# Antibody variants against a Clostridioides difficile putative transcriptional regulator

The target is a putative transcriptional regulator from Clostridioides difficile.

Target sequence: MNYNLIKVIFSLFKKKSGYTFTNFLNKVRVEKSKKYILKKNLSILDVAVLIGFNSQNYYSIIFKKFNNFTPIEYKNIYN

Starting Fv, with heavy and light chains each numbered sequentially: VH: QVQLQESGPGLVKPSETLSLTCTVSGFLDTKYGYHWVRQAPGKGLEWLGVILASGSTGYNTPFTSRLTISVDTSKNQFSLKLSSVTAADTAVYYCARPEDRAFFHWGQGTLVTVSS VL: EIVLTQSPDFQSVTPKEKVTITCRASQSVDDDLHWYQQKPDQSPKLLIKHASELMSGIPSRFSGSGSGTDFTLTINSLEAEDAATYYCQQAEGLPFTFGQGTKLEIK

Co-folded model of the target and the binder:
């Protein structure tokens, strides 16, 4: 993979969208994860892995950053 | 079964703060959200916001600047304050708790009238 | 936000007849749509959760169907006690939203 091309793509993405590519990817993953938290009998760890996060702790931090709730708190809104 | 009961003044003057309390039977369970919903006379239901026993809140967008929801776990209560009220805020106010993602538990509701 | 549009706003119905109330969502809510009955001066009462699951203690003449954007509440043989306003509500996402309501009266 061409690292210089990747850097250019990431820079253009940040300029156009106002997000780093990683931050945008995390936002999309978190948004998609909401359904799995609510509708499936999956642990928060299972959801984090399913959506592509390497750890539950990092997933929870990112989820709270975008939603003002941890994943467990988000589930409890609806319980 | 859990029971919810609203309390607070039924009359509030324009520009002042509407303040209500919901008392929850037993204890405030960390596994549930506690919600406020209102209904203007002759109108439909409007969700206002939610609080968790941890104190985390979420508000409906039109109310983010005027609405504060708070919790007192030692008293098994959560409260609503709506600042700068107008006649448009006249409504029956309900506290509610969902079960299995639907609002199964409701208080009886309390009418708050905003009038000079 | 997800807008729920109910139809009709009002209906006057002869006892024993079938009543159909619809709720249309502005985007998919999957099966996170719930139906409530509200009588004058009372709190809303949950009738059906998750589009089709009848709550305990609710008469079997009530049923719900649909998923995604189009939902239906059916009262198979209307009783006088069913005169009320009916609301749909989505719990797909925040803010939670309600339909505008359907008022049923008995002829």
């Amino acid at each position: 993979m061409n690292y210089n091309l990747i850097k250019v793509i990431f820079s253009l993405f940040k300029k156009k969208s106002g997000y780093t590519f990683t931050n945008f990817l995390n936002k999309v993953r978190v948004e998609k994860s909401k359904k799995y938290i609510l509708k499936k009998n999956l642990s928060i760890l299972d959801v984090a892995v399913l959506i592509g996060f390497n750890s539950q702790n990092y997933y929870s931090i990112i989820f709270k950053k975008f939603n003002n709730f941890t994943p467990i708190e988000y589930k409890n809104i609806y319980n | 079964q859990v029971q919810l009961q609203e309390s607070g003044p039924g009359l509030v003057k324009p520009s002042e703060t509407l303040s209500l309390t919901c008392t929850v039977s037993g204890f405030l369970d960390t596994k549930y959200g506690y919600h406020w919903v209102r209904q203007a006379p002759g109108k439909g239901l409007e969700w206002l916001g939610v609080i968790l026993a941890s104190g985390s809140t979420g508000y409906n967008t039109p109310f983010t600047s005027r609405l504060t929801i708070s919790v007192d776990t030692s008293k098994n209560q959560f409260s609503l304050k709506l600042s700068s009220v107008t006649a448009a805020d006249t409504a029956v106010y309900y506290c509610a708790r969902p079960e299995d993602r639907a609002f199964f538990h409701w208080g009886q509701g309390t009418l708050v009238t905003v009038s000079s | 936000e997800i807008v729920l549009t109910q139809s009709p706003d009002f209906q006057s119905v002869t006892p024993k007849e079938k009543v159909t109330i619809t709720c249309r969502a502005s985007q998919s809510v999957d099966d996170d749509l719930h139906w409530y009955q509200q009588k004058p001066d009372q709190s809303p009462k949950l009738l059906i959760k998750h589009a089709s699951e009848l709550m305990s203690g609710i008469p079997s003449r009530f049923s719900g169907s649909g998923s995604g954007t189009d939902f239906t509440l059916t009262i198979n043989s209307l009783e006088a006690e069913d005169a009320a306003t009916y609301y749909c509500q989505q719990a797909e996402g925040l803010p939670f939203t309600f339909g505008q309501g359907t008022k049923l009266e008995i002829k």

Everything said here about structures and binding outcomes comes from computational prediction, not measurement.

## Round 1: proline in place of heavy Arg101

Proline in place of heavy Arg101, in CDR-H3, is computed to be unfavorable. The arginine rests against target Leu38 and Tyr78 and forms a backbone-to-backbone hydrogen bond with the latter. The mutant cannot be placed reliably, but proline's rigid ring and missing amide hydrogen could disrupt this arrangement.

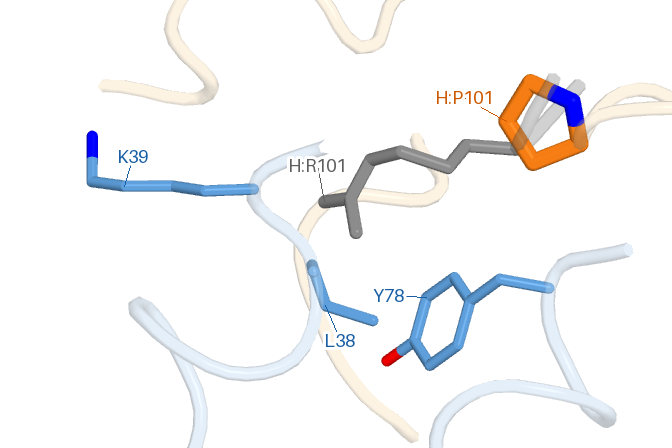
Proline (orange) replaces heavy Arg101 (gray), with target Leu38, Lys39 and Tyr78 in blue. Each close-up shows one of several predicted models, with close polar atoms joined by dashes; the description keeps to bonds found in a majority of the models.

## Round 2: leucine in place of heavy Gly33

With leucine in place of heavy Gly33, the design scores far below the parent sequence. This CDR-H1 glycine hydrogen bonds to target Asn76, main chain to main chain. Such a close approach may leave no room for a side chain, though the mutant's binding geometry is uncertain.

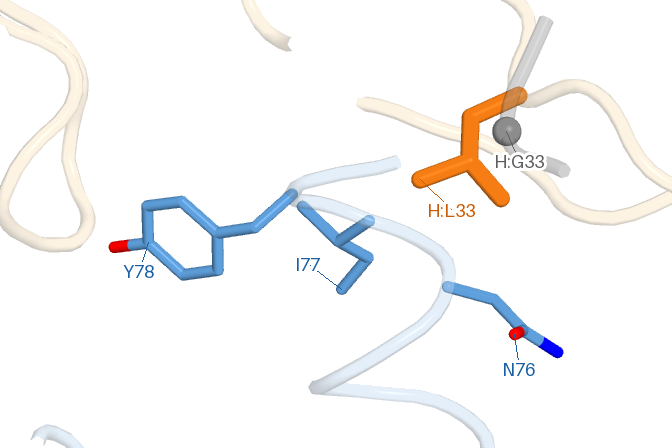
Leucine replaces heavy Gly33 near target Asn76, Ile77 and Tyr78.

## Round 3: asparagine in place of heavy Pro98

Asparagine in place of heavy Pro98 is computed to be strongly unfavorable. The proline lies against target Asn79, and no dependable placement emerges for the mutant. A flexible, polar residue may fail to hold the base of CDR-H3 in shape.

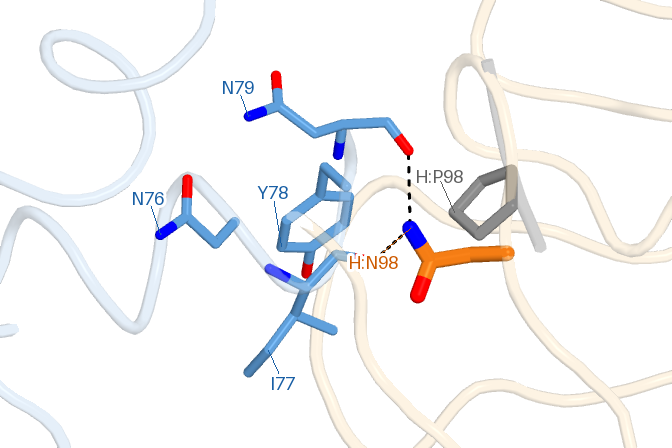
Asparagine replaces heavy Pro98 beside target Asn76 through Asn79.

## Round 4: arginine in place of heavy Gly33

The variant with arginine in place of heavy Gly33 is predicted to bind far more weakly. Its pose is too uncertain to show whether the backbone bond to target Asn76 survives. Since a hydrophobic and a charged replacement both fare badly, bulk or lost backbone freedom is the likely cause.

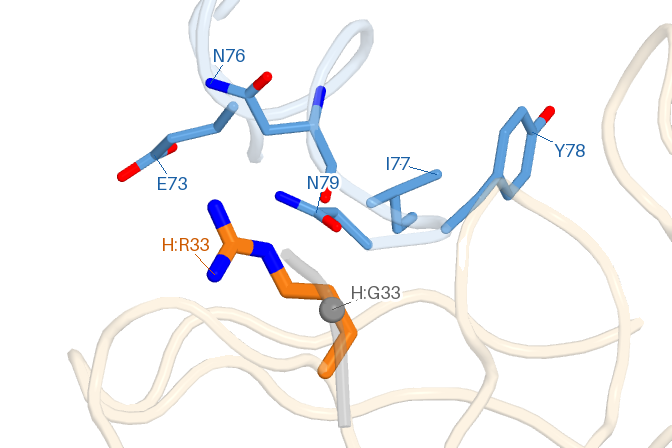
Arginine replaces heavy Gly33, shown with target Glu73 and Asn76 through Asn79.

## Round 5: threonine in place of light Ala91

Threonine in place of light Ala91, in CDR-L3, scores above the parent sequence and is carried forward. Alanine sits against target Tyr78, whereas threonine only grazes it, and heavy His35 loses its hydrogen bond to the backbone of target Ile77. These contacts do not explain the gain.

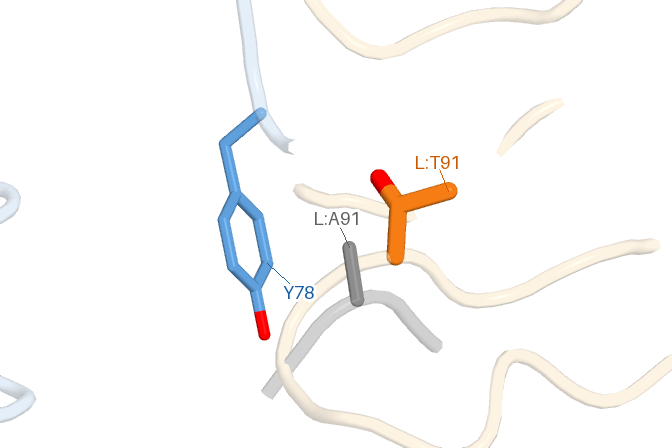
Threonine replaces light Ala91 next to target Tyr78.

## Round 6: glutamine in place of heavy Glu99

Glutamine in place of heavy Glu99 scores about level with the parent sequence and is not kept. Both residues make only marginal contact with target Asn79, which suggests that the negative charge at this CDR-H3 position contributes little.

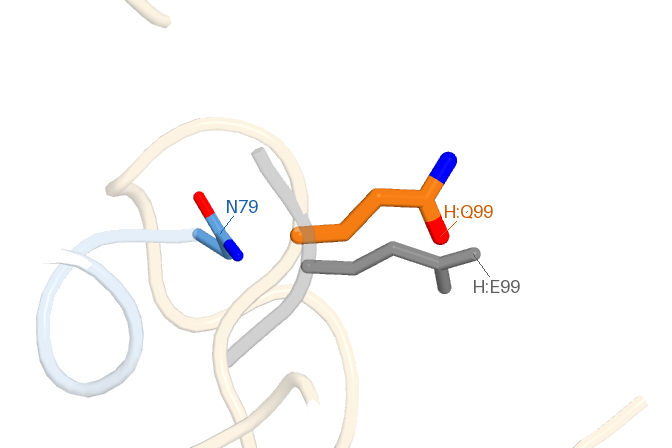
Glutamine replaces heavy Glu99 near target Asn79.

## Round 7: glutamine in place of heavy Thr30

Putting glutamine in place of heavy Thr30 is computed to be neutral, so threonine stays. The hydrogen bond to target Asn76 comes from the CDR-H1 backbone and persists, probably making the side chain secondary.

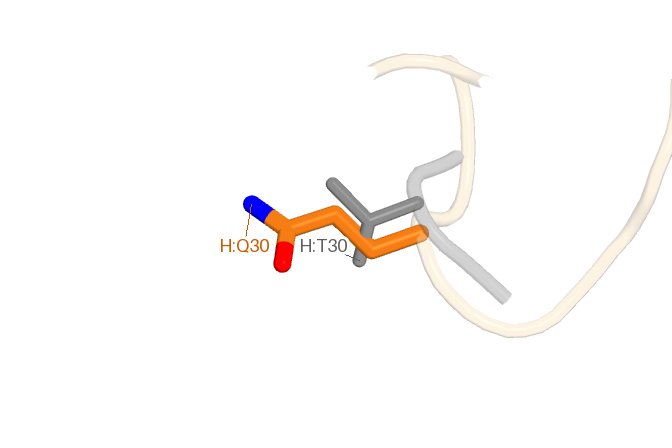
Glutamine replaces heavy Thr30, with no target residue close enough to draw.

## Round 8: asparagine in place of heavy Lys31

Asparagine in place of heavy Lys31 leaves predicted binding about the same, and lysine is retained. Either residue hydrogen bonds to target Asn79 through its backbone, so lysine's length and charge appear dispensable.

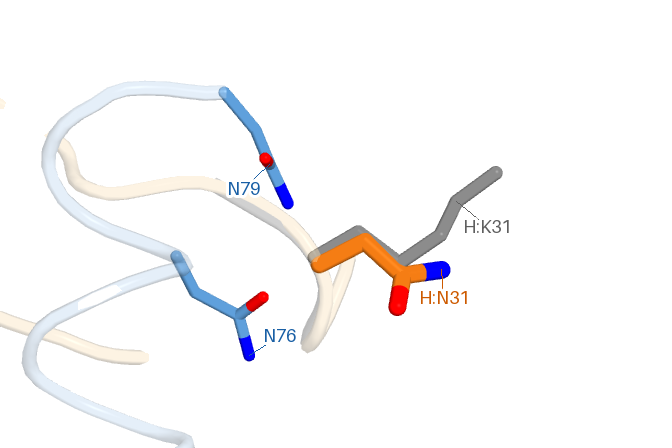
Asparagine replaces heavy Lys31 alongside target Asn76 and Asn79.

## Round 9: alanine in place of heavy Pro98

Alanine in place of heavy Pro98 scores below the parent sequence. Proline now only brushes target Ile77 and Asn79, and alanine does the same, so contacts do not account for the drop. Together with the asparagine result, this suggests that proline's backbone constraint helps shape the loop.

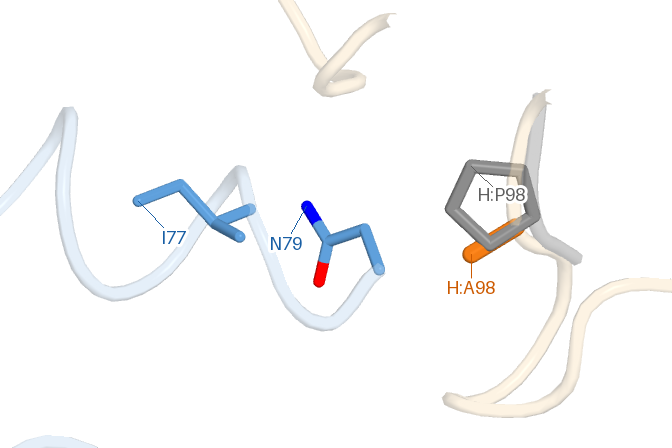
Alanine replaces heavy Pro98 near target Ile77 and Asn79.

## Round 10: valine in place of heavy Leu52

With valine in place of heavy Leu52, the antibody is predicted to bind more tightly, and the mutation joins the parent sequence. Leucine in this CDR-H2 position contacts target Phe69, Glu73, Asn76 and Ile77, while valine keeps just Phe69 and Glu73. The shorter hydrophobic side chain may fit with less crowding, so touching more residues need not mean a better fit.

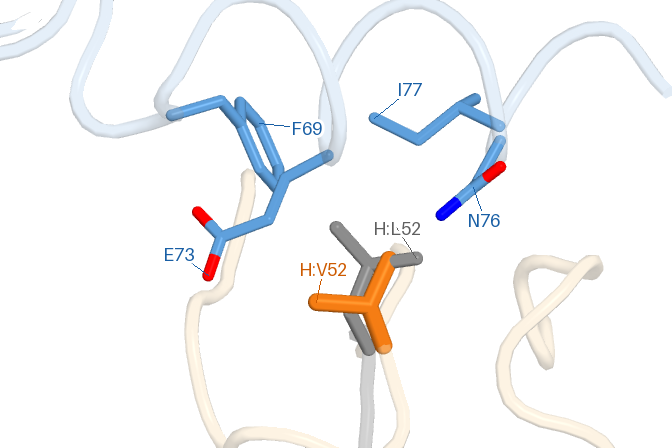
Valine replaces heavy Leu52 among target Phe69, Glu73, Asn76 and Ile77.

## Round 11: phenylalanine in place of heavy Ser56

Phenylalanine in place of heavy Ser56, in CDR-H2, is computed to be highly unfavorable. Serine hydrogen bonds to target Lys64 and Glu73 while resting on Phe69. Phenylalanine contacts target Phe69 and Ile77 but has no hydroxyl to make those bonds.

The effects spread: heavy Thr57 loses its backbone bond to target Asn68, and heavy Val52 trades target Phe69 for Ile77. Heavy Arg101 gains a hydrogen bond to the backbone of target Leu38, and light Asp31 gains a salt bridge to target Lys40, but these apparently cannot offset the disrupted polar network.

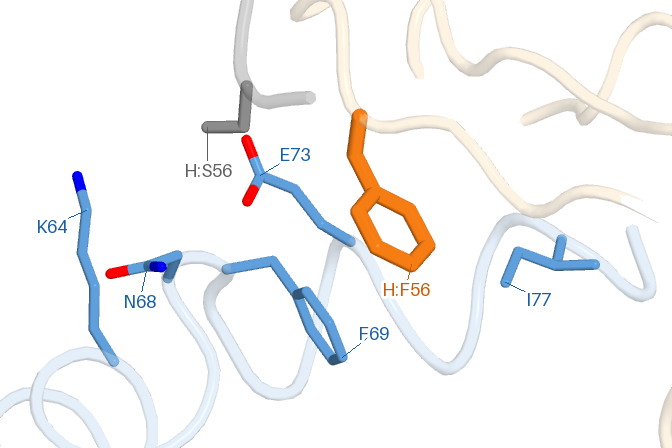
Phenylalanine replaces heavy Ser56, shown with target Lys64, Asn68, Phe69, Glu73 and Ile77.

## Round 12: serine in place of light Thr91

Serine in place of light Thr91 scores on a par with the parent sequence, which keeps threonine. Both barely reach target Tyr78. With serine, heavy His35 and Arg101 regain hydrogen bonds to the backbones of target Ile77 and Tyr78, respectively, while light Phe96 loses its packing against Ile77. These shifts may cancel out.

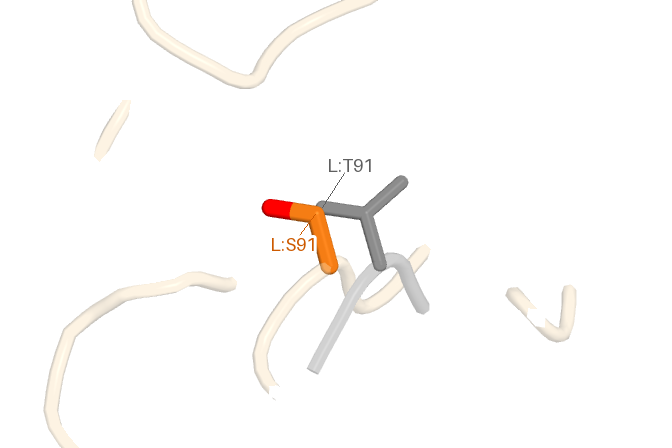
Serine replaces light Thr91, with no target residue near enough to show.

## Round 13: proline in place of heavy Glu99

The design carrying proline in place of heavy Glu99 is predicted to bind more weakly. The faint contact with target Asn79 remains, and heavy Asp100 even gains a backbone-to-backbone hydrogen bond with that residue. The contacts leave the loss unexplained, though a second consecutive proline might strain CDR-H3.

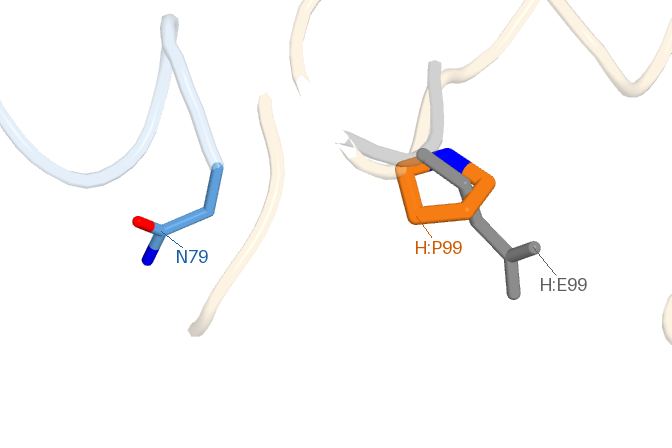
Proline replaces heavy Glu99 beside target Asn79.

## Round 14: phenylalanine in place of heavy Tyr32

Phenylalanine in place of heavy Tyr32 makes little computed difference and is not adopted. Either ring lies against target Asn79, so the tyrosine hydroxyl seems unimportant at this CDR-H1 position.

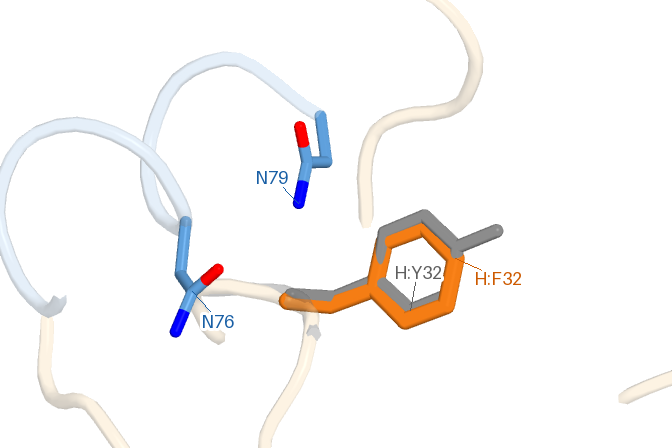
Phenylalanine replaces heavy Tyr32 near target Asn76 and Asn79.

## Round 15: alanine in place of heavy Thr57

Alanine in place of heavy Thr57 is computed to be favorable and enters the parent sequence. The backbone hydrogen bond to target Asn68 is present before and after, so no new contact at this position explains the gain. Removing a branched side chain may let CDR-H2 settle more comfortably.

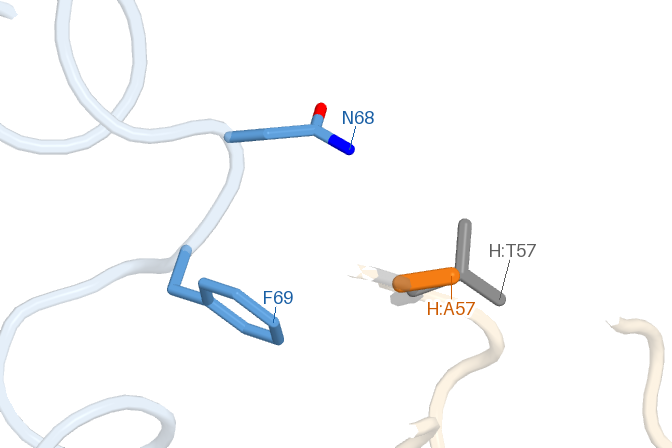
Alanine replaces heavy Thr57 next to target Asn68 and Phe69.

## Round 16: tyrosine in place of heavy Ser54

Tyrosine in place of heavy Ser54 scores below the parent sequence, so serine stays. This CDR-H2 serine hydrogen bonds to target Glu73, which tyrosine merely skims. Tyrosine also has a hydroxyl, but its ring probably holds that group too far out to make the same bond.

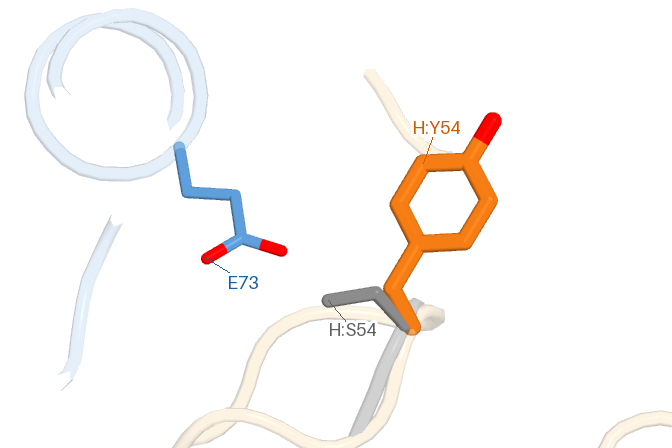
Tyrosine replaces heavy Ser54 beside target Glu73.

## The resulting design and what the target wants

The best design overall is the Round 15 variant, combining light Thr91, heavy Val52 and heavy Ala57. It scores far above the start, and its interface is predicted with moderate confidence.

Final sequence: VH: QVQLQESGPGLVKPSETLSLTCTVSGFLDTKYGYHWVRQAPGKGLEWLGVIVASGSAGYNTPFTSRLTISVDTSKNQFSLKLSSVTAADTAVYYCARPEDRAFFHWGQGTLVTVSS VL: EIVLTQSPDFQSVTPKEKVTITCRASQSVDDDLHWYQQKPDQSPKLLIKHASELMSGIPSRFSGSGSGTDFTLTINSLEAEDAATYYCQQTEGLPFTFGQGTKLEIK

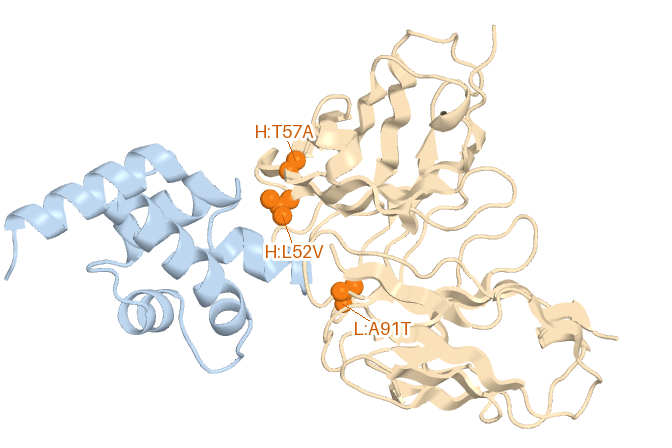
The whole final complex shows the target in pale blue, the antibody in pale orange and the side chains that differ from the start as orange spheres.

The predictions favor compact side chains in CDR-H2. Heavy Ser54 and Ser56 hydrogen bond to target Glu73, with Ser56 also reaching target Lys64 and the Asn68 backbone. Heavy Val52 supplies modest hydrophobic bulk against target Phe69, and heavy Ala57 meets target Asn68 through its backbone.

At the target's C-terminal end, they favor keeping heavy Gly33 and Pro98, probably for close approach and loop shape. Heavy positions 30 and 31 bond through their backbones and accept the polar replacements tried, while heavy position 32 takes tyrosine or phenylalanine. Heavy Val50 and Arg101 and light Leu94 and Phe96 cover target Ile77 and Tyr78, and light Glu92 pairs with target Lys35, although only Arg101 among these is varied. Light position 91 does well with a small hydroxyl-bearing residue.

The predictions argue against bulk at heavy 33, aromatic rings at heavy 54 or 56, removing the proline at heavy 98, and introducing one at heavy 99 or 101.